# A minibinder against a cyanobacterial PilT domain-containing protein

The binder covers a broad, largely hydrophobic surface on a PilT domain-containing protein from Cyanophyceae. Its single strand pairs with target strands on both sides, while its two helices lie across neighboring helices and loops. Every structure and binding effect described here is computed, and none is measured.

Target sequence: MSLLKILSGFEGLAQMLTDYAERVTLVINLLIYVEISIGFHQVEELEAALPADFFRCGLLPYETAFLAGQRFLQYRRRAGVSLSPLSDFYLGAHAVIAEMPLLTRDVNRYRAYFPTVHLLTP

Starting binder, 64 residues: MKKPKIEIYLDLKFDSPEELLNFIGEATAKEIMRRDKKMSKKEREKRAEKIIKIYEKAIKNLLN

Co-folded model of the target and the binder:
Amino acid sequence: MSLLKILSGFEGLAQMLTDYAERVTLVINLLIYVEISIGFHQVEELEAALPADFFRCGLLPYETAFLAGQRFLQYRRRAGVSLSPLSDFYLGAHAVIAEMPLLTRDVNRYRAYFPTVHLLTP
Amino acid sequence: MKKPKIEIYLDLKFDSPEELLNFIGEATAKEIMRRDKKMSKKEREKRAEKIIKIYEKAIKNLLN
């Protein structure tokens, strides 16, 4: 029994992606890349784990930073206690600028502060 | 009717790095199996198995 099967609480999510599109490329940023990397001892092993035909590693462009900060400030002022880190607003802003769909389980925040983004939800 | 080819920006909150690795491994393996009409089913199965084993090893590294 593989450990992936034990943790397969996300099994329906992967199926949703296959139902939505004929072909999916996952765009990950440096922060997600860092999180994935901690399971590997060598970069070559990590590179084999992220085949380029299925993944694109995107840089976080500086042009999204101002939009992200503005939306984060609006959120802080309305919500009071911050339940979402600034990095979520960076991802939302990047999705707006790049015109990419965003896969998230936090629909309410993205709809409120990035209404033009196409959200995919599990 | 025809489903698009898309790039999706990933923003899923995971409680642990093991959950992230599990999602990435499963999603990659499933995409390998359904994608690429130019590759035989047997070749896709081999790629998917290799990916799953890579991620299983990585998860074990973190849990031990």

Each step makes one or two replacements in the binder and is compared with the reference, the best design up to that point.

## The strand and the helix faces

Step 1 combines I6→E, in the loop before the strand, with I54→L, in helix 2, and the pair is predicted to bind better. E6 keeps the backbone hydrogen bonds to target R23 and T25 and the contact with Y20, while exchanging A21 for P101. L54 stays against target A48 and A49 but trades F40 for E45. These contacts do not show which replacement matters. Both enter the reference.

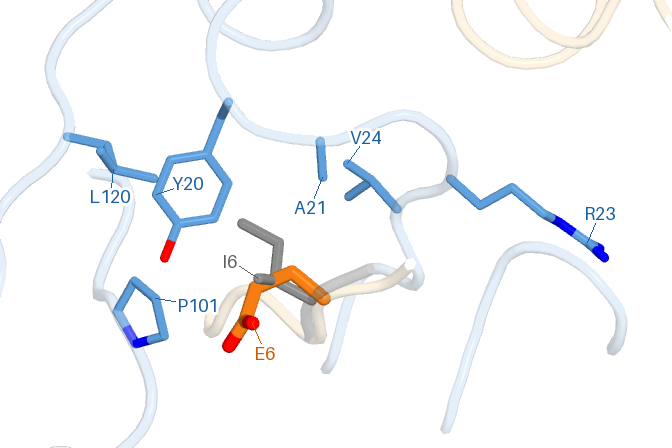
I6→E near target Y20, A21, R23 and P101, with the old side chain gray, the new one orange and target residues blue. These views use one predicted model apiece and draw its polar contacts as dashes; only those that persist from model to model count as bonds in the text.

Step 2, Y9→L in the strand, is expected to enhance affinity. Leucine gives up the tyrosine's hydrogen bonds to target N29 and H94, but still packs against V27, L91, H94, A95, M100 and L102 and keeps the backbone pairing with P101 and L103. This mostly nonpolar pocket probably suits a compact aliphatic side chain better than a ring bearing a hydroxyl. L9 is carried forward.

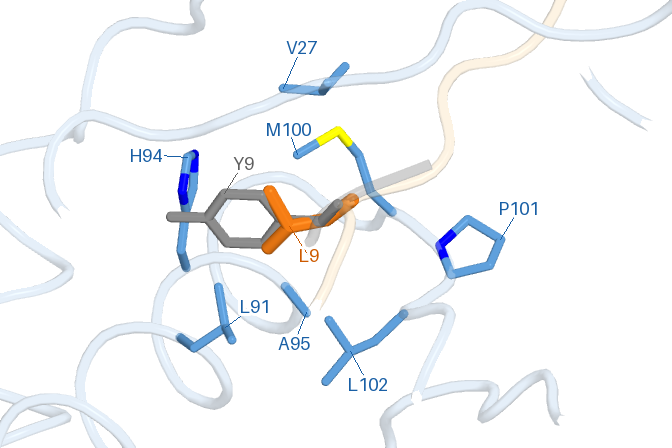
Y9→L among target V27, L91, H94, A95, M100 and L102.

Step 3 restores the original helix 2 residue with L54→I, and predicted binding is essentially unchanged. Isoleucine touches target F40 and A49, where leucine touches E45, A48 and A49. Either isomer seems to serve, which suggests that the gain in step 1 comes mainly from I6→E. The reference keeps L54.

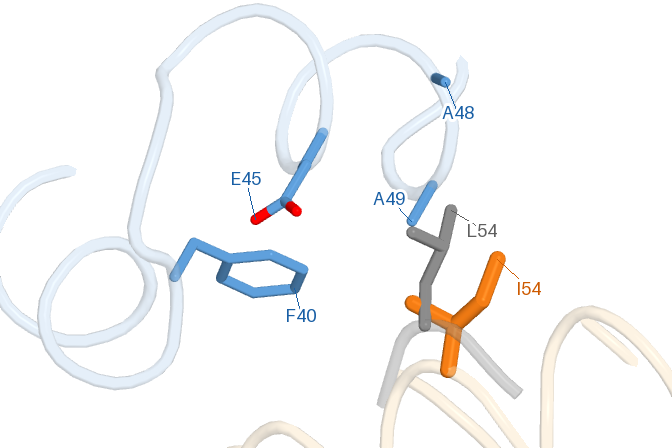
L54→I beside target F40, E45, A48 and A49.

In step 4, E31→I in helix 1 has a positive predicted effect. The glutamate lies against target A21 and F54, and isoleucine adds L17 and T18 to those contacts. A hydrophobic side chain likely fills this patch without the cost of partly burying a charge. Nearby, binder R34 gains a salt bridge to target D19. I31 joins the reference.

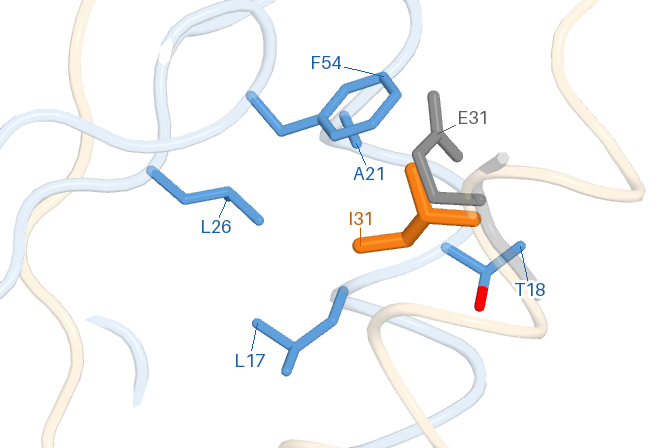
E31→I with target L17, T18, A21 and F54.

Step 5 makes Y55→E and A58→E in helix 2, and the design is predicted to bind far worse. In the reference, Y55 packs against target F40 and A49 and hydrogen-bonds to the A49 backbone, while A58 rests on G39 and F40. The variant has no reliably modelled binding position, so its contacts cannot be read. Two carboxylates plausibly clash with this nonpolar surface, though their separate effects are unknown. Both are dropped.

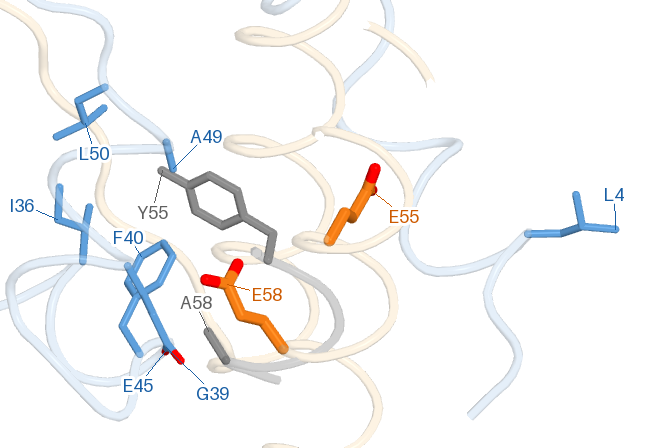
Y55→E and A58→E near target G39, F40, E45 and A49.

Step 6, F14→W in the loop after the strand, is expected to hurt. Phenylalanine touches target F10, and tryptophan also reaches L13 and R105. Meanwhile, binder E19 and F23 lose their contacts with target L7 and I6, respectively. The larger ring may gain its own contacts by disturbing the fit of helix 1. F14 stays.

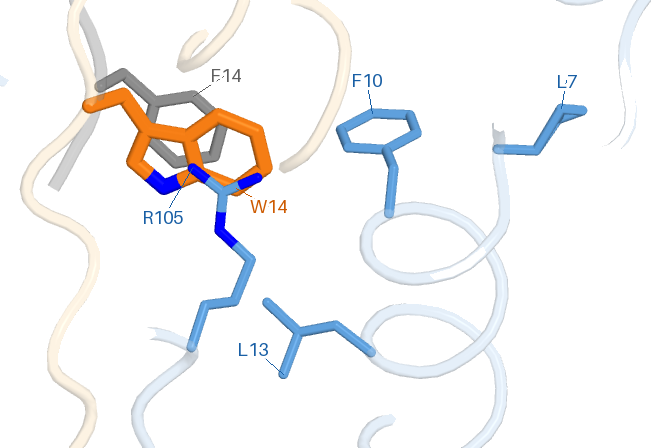
F14→W beside target F10, L13 and R105.

Step 7 pairs R35→A in helix 1 with L54→M in helix 2, and together they are expected to help. A35 touches target E22 and F54, as arginine does, and M54 retains the packing against A48 and A49. Elsewhere, binder R47 gains contact with target P51, while binder K57 loses its salt bridge to target E45. The contacts offer no clear explanation, and neither replacement can be credited alone. Both pass into the reference.

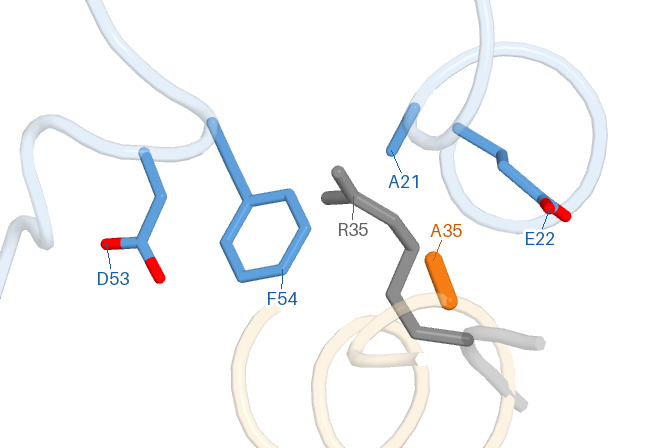
R35→A near target A21, E22, D53 and F54.

For step 8, E7→W in the strand with I52→Y in helix 2, the predicted effect is negative. Tryptophan keeps the contacts with target V27 and M100 and also packs against T25 and R56, but it cannot form the glutamate's salt bridge to R56. Y52 adds target S2 to the existing L4 contact. Losing the charge pair is a plausible cause, although the tyrosine may contribute. Neither is kept.

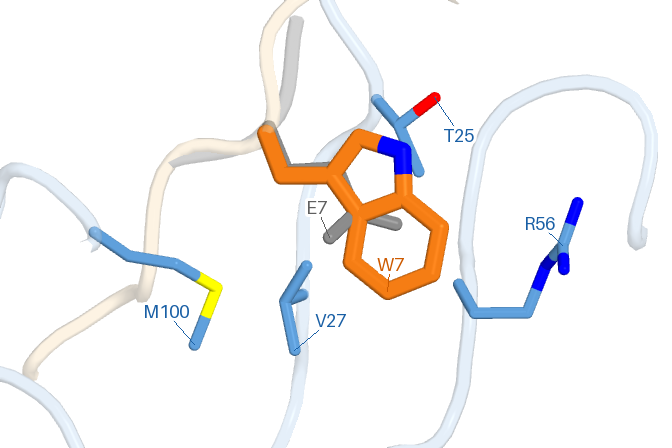
E7→W with target T25, V27, R56 and M100.

Step 9, Y55→R in helix 2, is expected to reduce affinity sharply. Arginine makes no persistent contact with the target, so the packing against F40 and A49 and the hydrogen bond to the A49 backbone all disappear. Together with step 5, this suggests that the site wants an uncharged ring and is poorly served by either charge. The reference retains Y55.

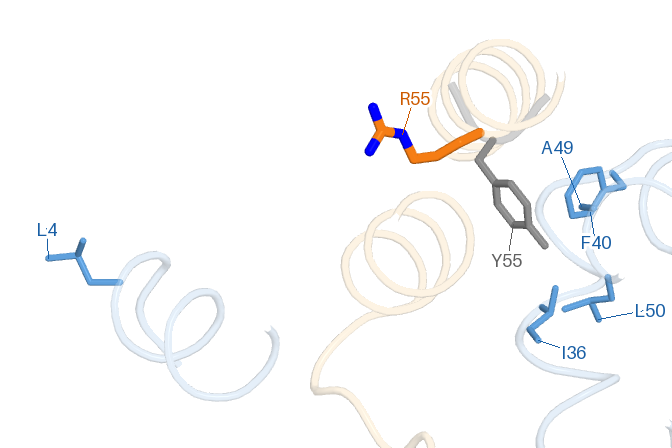
Y55→R near target I36, F40, A49 and L50.

## The strand, its leading loop and the helix flanks

Step 10 introduces K5→Y in the loop before the strand, with no appreciable predicted effect. Lysine lies against target R23 and V24, and tyrosine against V24 and P101. At this edge of the interface, one modest contact appears to substitute for another. K5 remains.

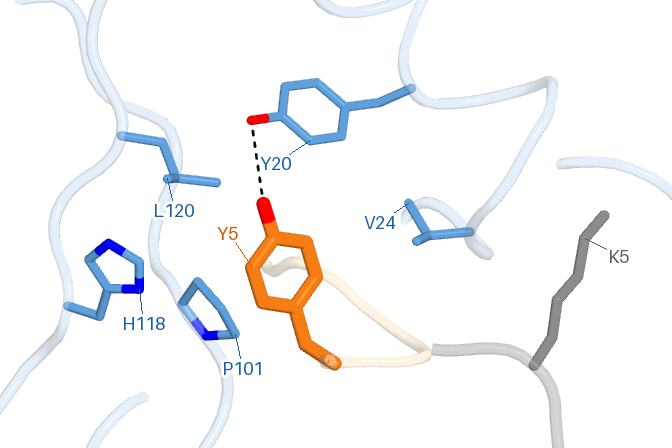
K5→Y near target Y20, V24 and P101, with the old binder laid onto the new pose.

With D11→P in the strand and L62→M in helix 2, step 11 is predicted to bind much worse. The aspartate hydrogen-bonds to target T104 and Y110, forms a salt bridge with R109 and pairs its backbone with L103. Proline, which has neither a charge nor a backbone NH, loses all these bonds and only packs against L91, L102 and L103. M62 keeps target I38 but loses G39. The broken polar network is the likelier cause, and both replacements are discarded.

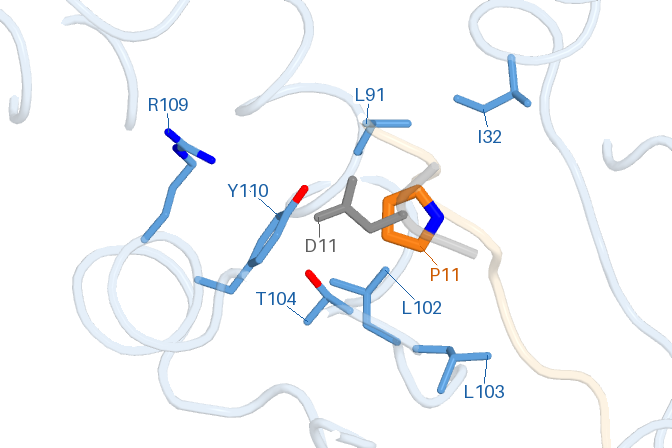
D11→P with target L91, L103, T104, R109 and Y110.

Step 12, K30→Y in helix 1, has a negative predicted effect. Lysine only grazes target I6 and T18, whereas tyrosine packs against L3. Binder E19 loses target L7, and binder N22 loses both its contact with target L4 and its hydrogen bond to the K5 backbone. The ring may unsettle the target's N-terminal segment, though the contacts leave the cause uncertain. The lysine is retained.

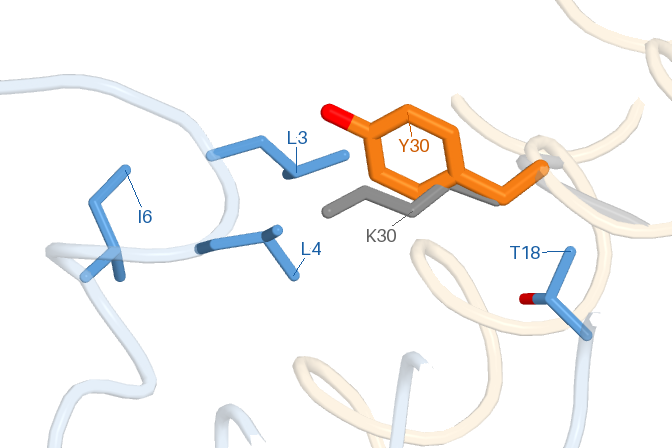
K30→Y near target L3, L4, I6 and T18.

Step 13 combines L10→K in the strand with I52→Y in helix 2, and is expected to hurt greatly. No dependable arrangement of the complex emerges. In the reference, L10 sits among target L17, L26 and L103 and pairs its backbone with V27, while I52 touches L4. Placing a charge among three leucines is the likelier problem, since step 8 carries the same tyrosine with a smaller penalty. Neither replacement is tested alone, and neither is adopted.

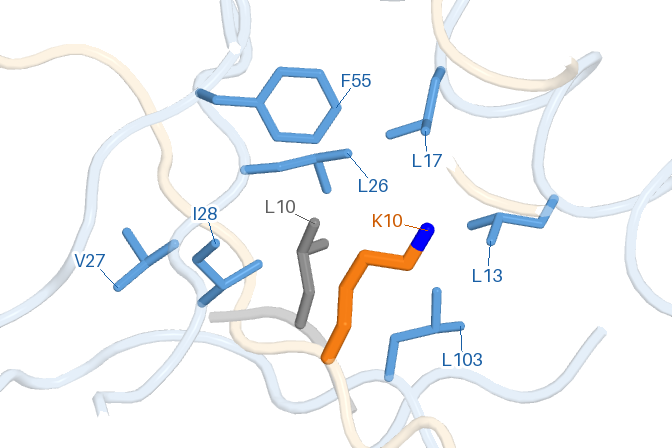
L10→K among target L17, L26, V27 and L103.

## The rim of the interface

Step 14, K57→H in helix 2, leaves predicted affinity about where it was. Lysine makes only marginal contact with target E45, and histidine has no lasting partner on the target. Their earlier salt bridge is already absent from the reference, so there is probably little to lose. K57 stays.

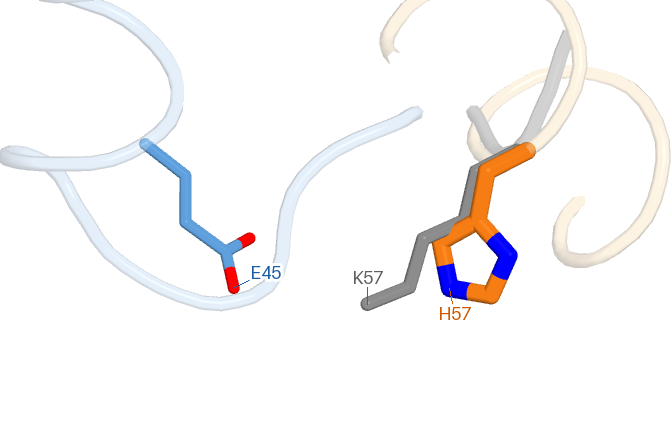
K57→H near target E45.

Step 15 reverses a charge in the leading loop with K5→E, and the predicted effect is neutral. Glutamate gives up the contacts with target R23 and V24 and forms no stable new ones. Lysine, tyrosine and glutamate all fare alike here, so this side chain appears to contribute little. The reference is unchanged.

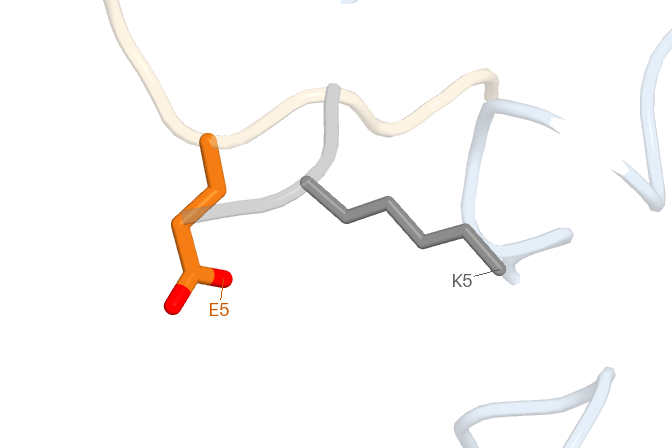
K5→E with the old binder laid onto the new pose and no target residue close enough to draw.

In step 16, L62→M alone is expected neither to help nor to hurt. As in step 11, this helix 2 methionine keeps target I38 and loses G39. Its tolerance here points to D11→P as the source of that step's large loss. Binder N22 also loses the same contacts as in step 12, so their loss alone need not be costly. L62 is retained.

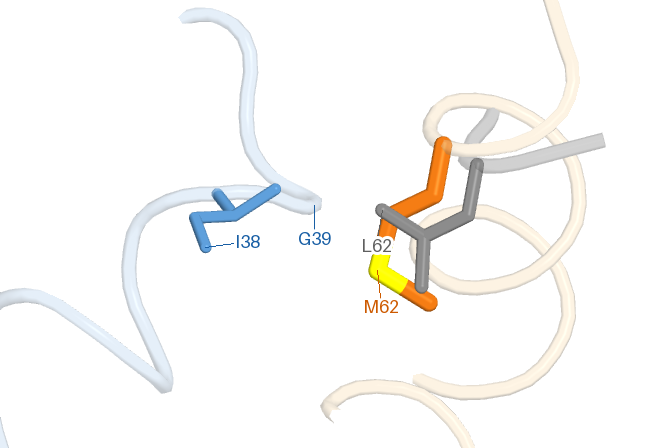
L62→M beside target I38 and G39.

Step 17 shortens a helix 2 side chain with I52→V, and the design is predicted to bind about as well as the reference. Valine still touches target L4 and also meets S2. The extra carbon of isoleucine seems dispensable against this terminal loop. I52 stays in place.

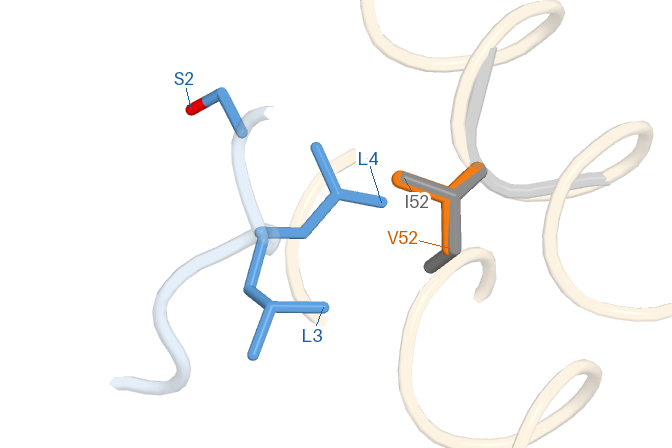
I52→V near target S2, L3 and L4.

Step 18, D36→K in the loop between the helices, makes little predicted difference. Aspartate sits near the like-charged target D53, while lysine just brushes E22. Removing the repulsion might seem useful, but water may already screen these charges. D36 remains.

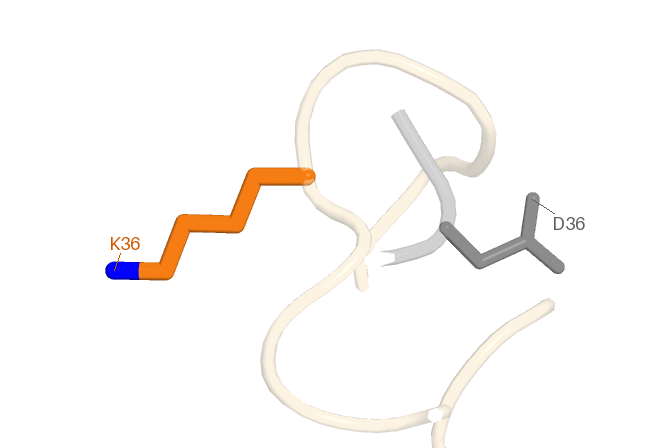
D36→K with the old binder laid onto the new pose and no target residue near enough to be shown.

## The face of helix 1

Step 19, F23→M, is expected to reduce affinity. Phenylalanine packs against target I6, F10, L13, A14 and L17, and methionine keeps all of these except I6. A broad, rigid ring probably fills this hydrophobic surface better than a narrow, flexible chain. The reference keeps F23.

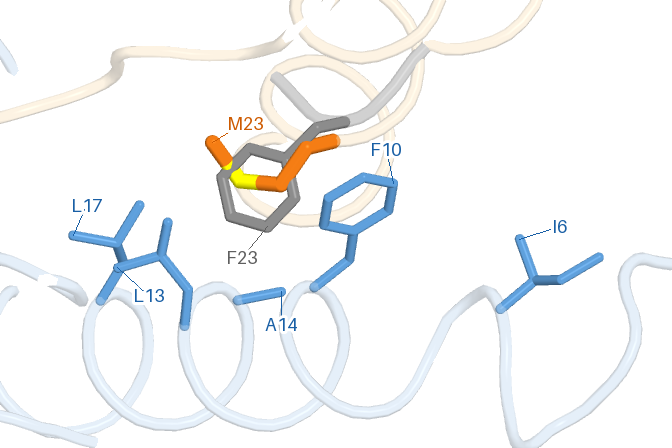
F23→M among target I6, F10, L13, A14 and L17.

## The complete interface

The best design overall is the reference from step 7, carrying I6→E, Y9→L, E31→I, R35→A and I54→M. It is predicted to bind far better than the starting binder, and its interface is modelled with confidence.

Final binder: MKKPKEEILLDLKFDSPEELLNFIGEATAKIIMRADKKMSKKEREKRAEKIIKMYEKAIKNLLN

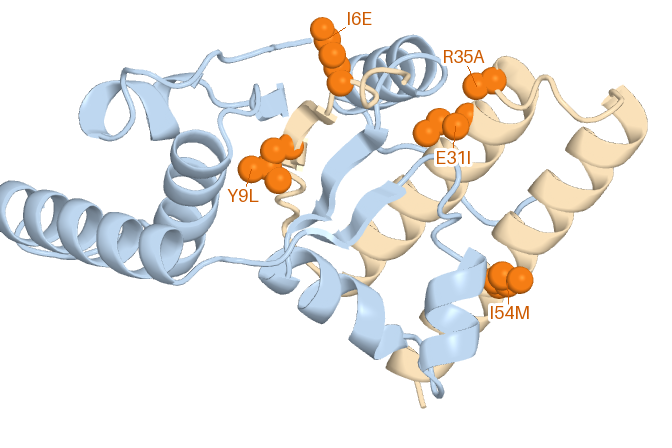
The whole final complex, with the target pale blue, the binder pale orange and the side chains that differ from the start as orange spheres.

## What this target wants from a binder

The predictions favor a strand that pairs its backbone with target T25 and V27 on one side and P101 and L103 on the other. Binder position 9 prefers leucine to tyrosine in the pocket around target L91 and L102, and position 10 appears to need a hydrophobic side chain. Two acidic residues look worth preserving: D11 for target T104, R109 and Y110 and, less certainly, E7 for target R56.

On the binder's helices, the predictions favor phenylalanine at 23, isoleucine over glutamate at 31, and tyrosine at 55 against target F40 and A49. Position 54 accepts several nonpolar side chains. Positions 5, 36, 57 and 62 tolerate the replacements tried, as 52 does valine, without a predicted gain.

The modelled results argue against charge at binder position 55 and probably at 10, against proline at 11, and against tryptophan at 14 or tyrosine at 30, even though those rings make new contacts.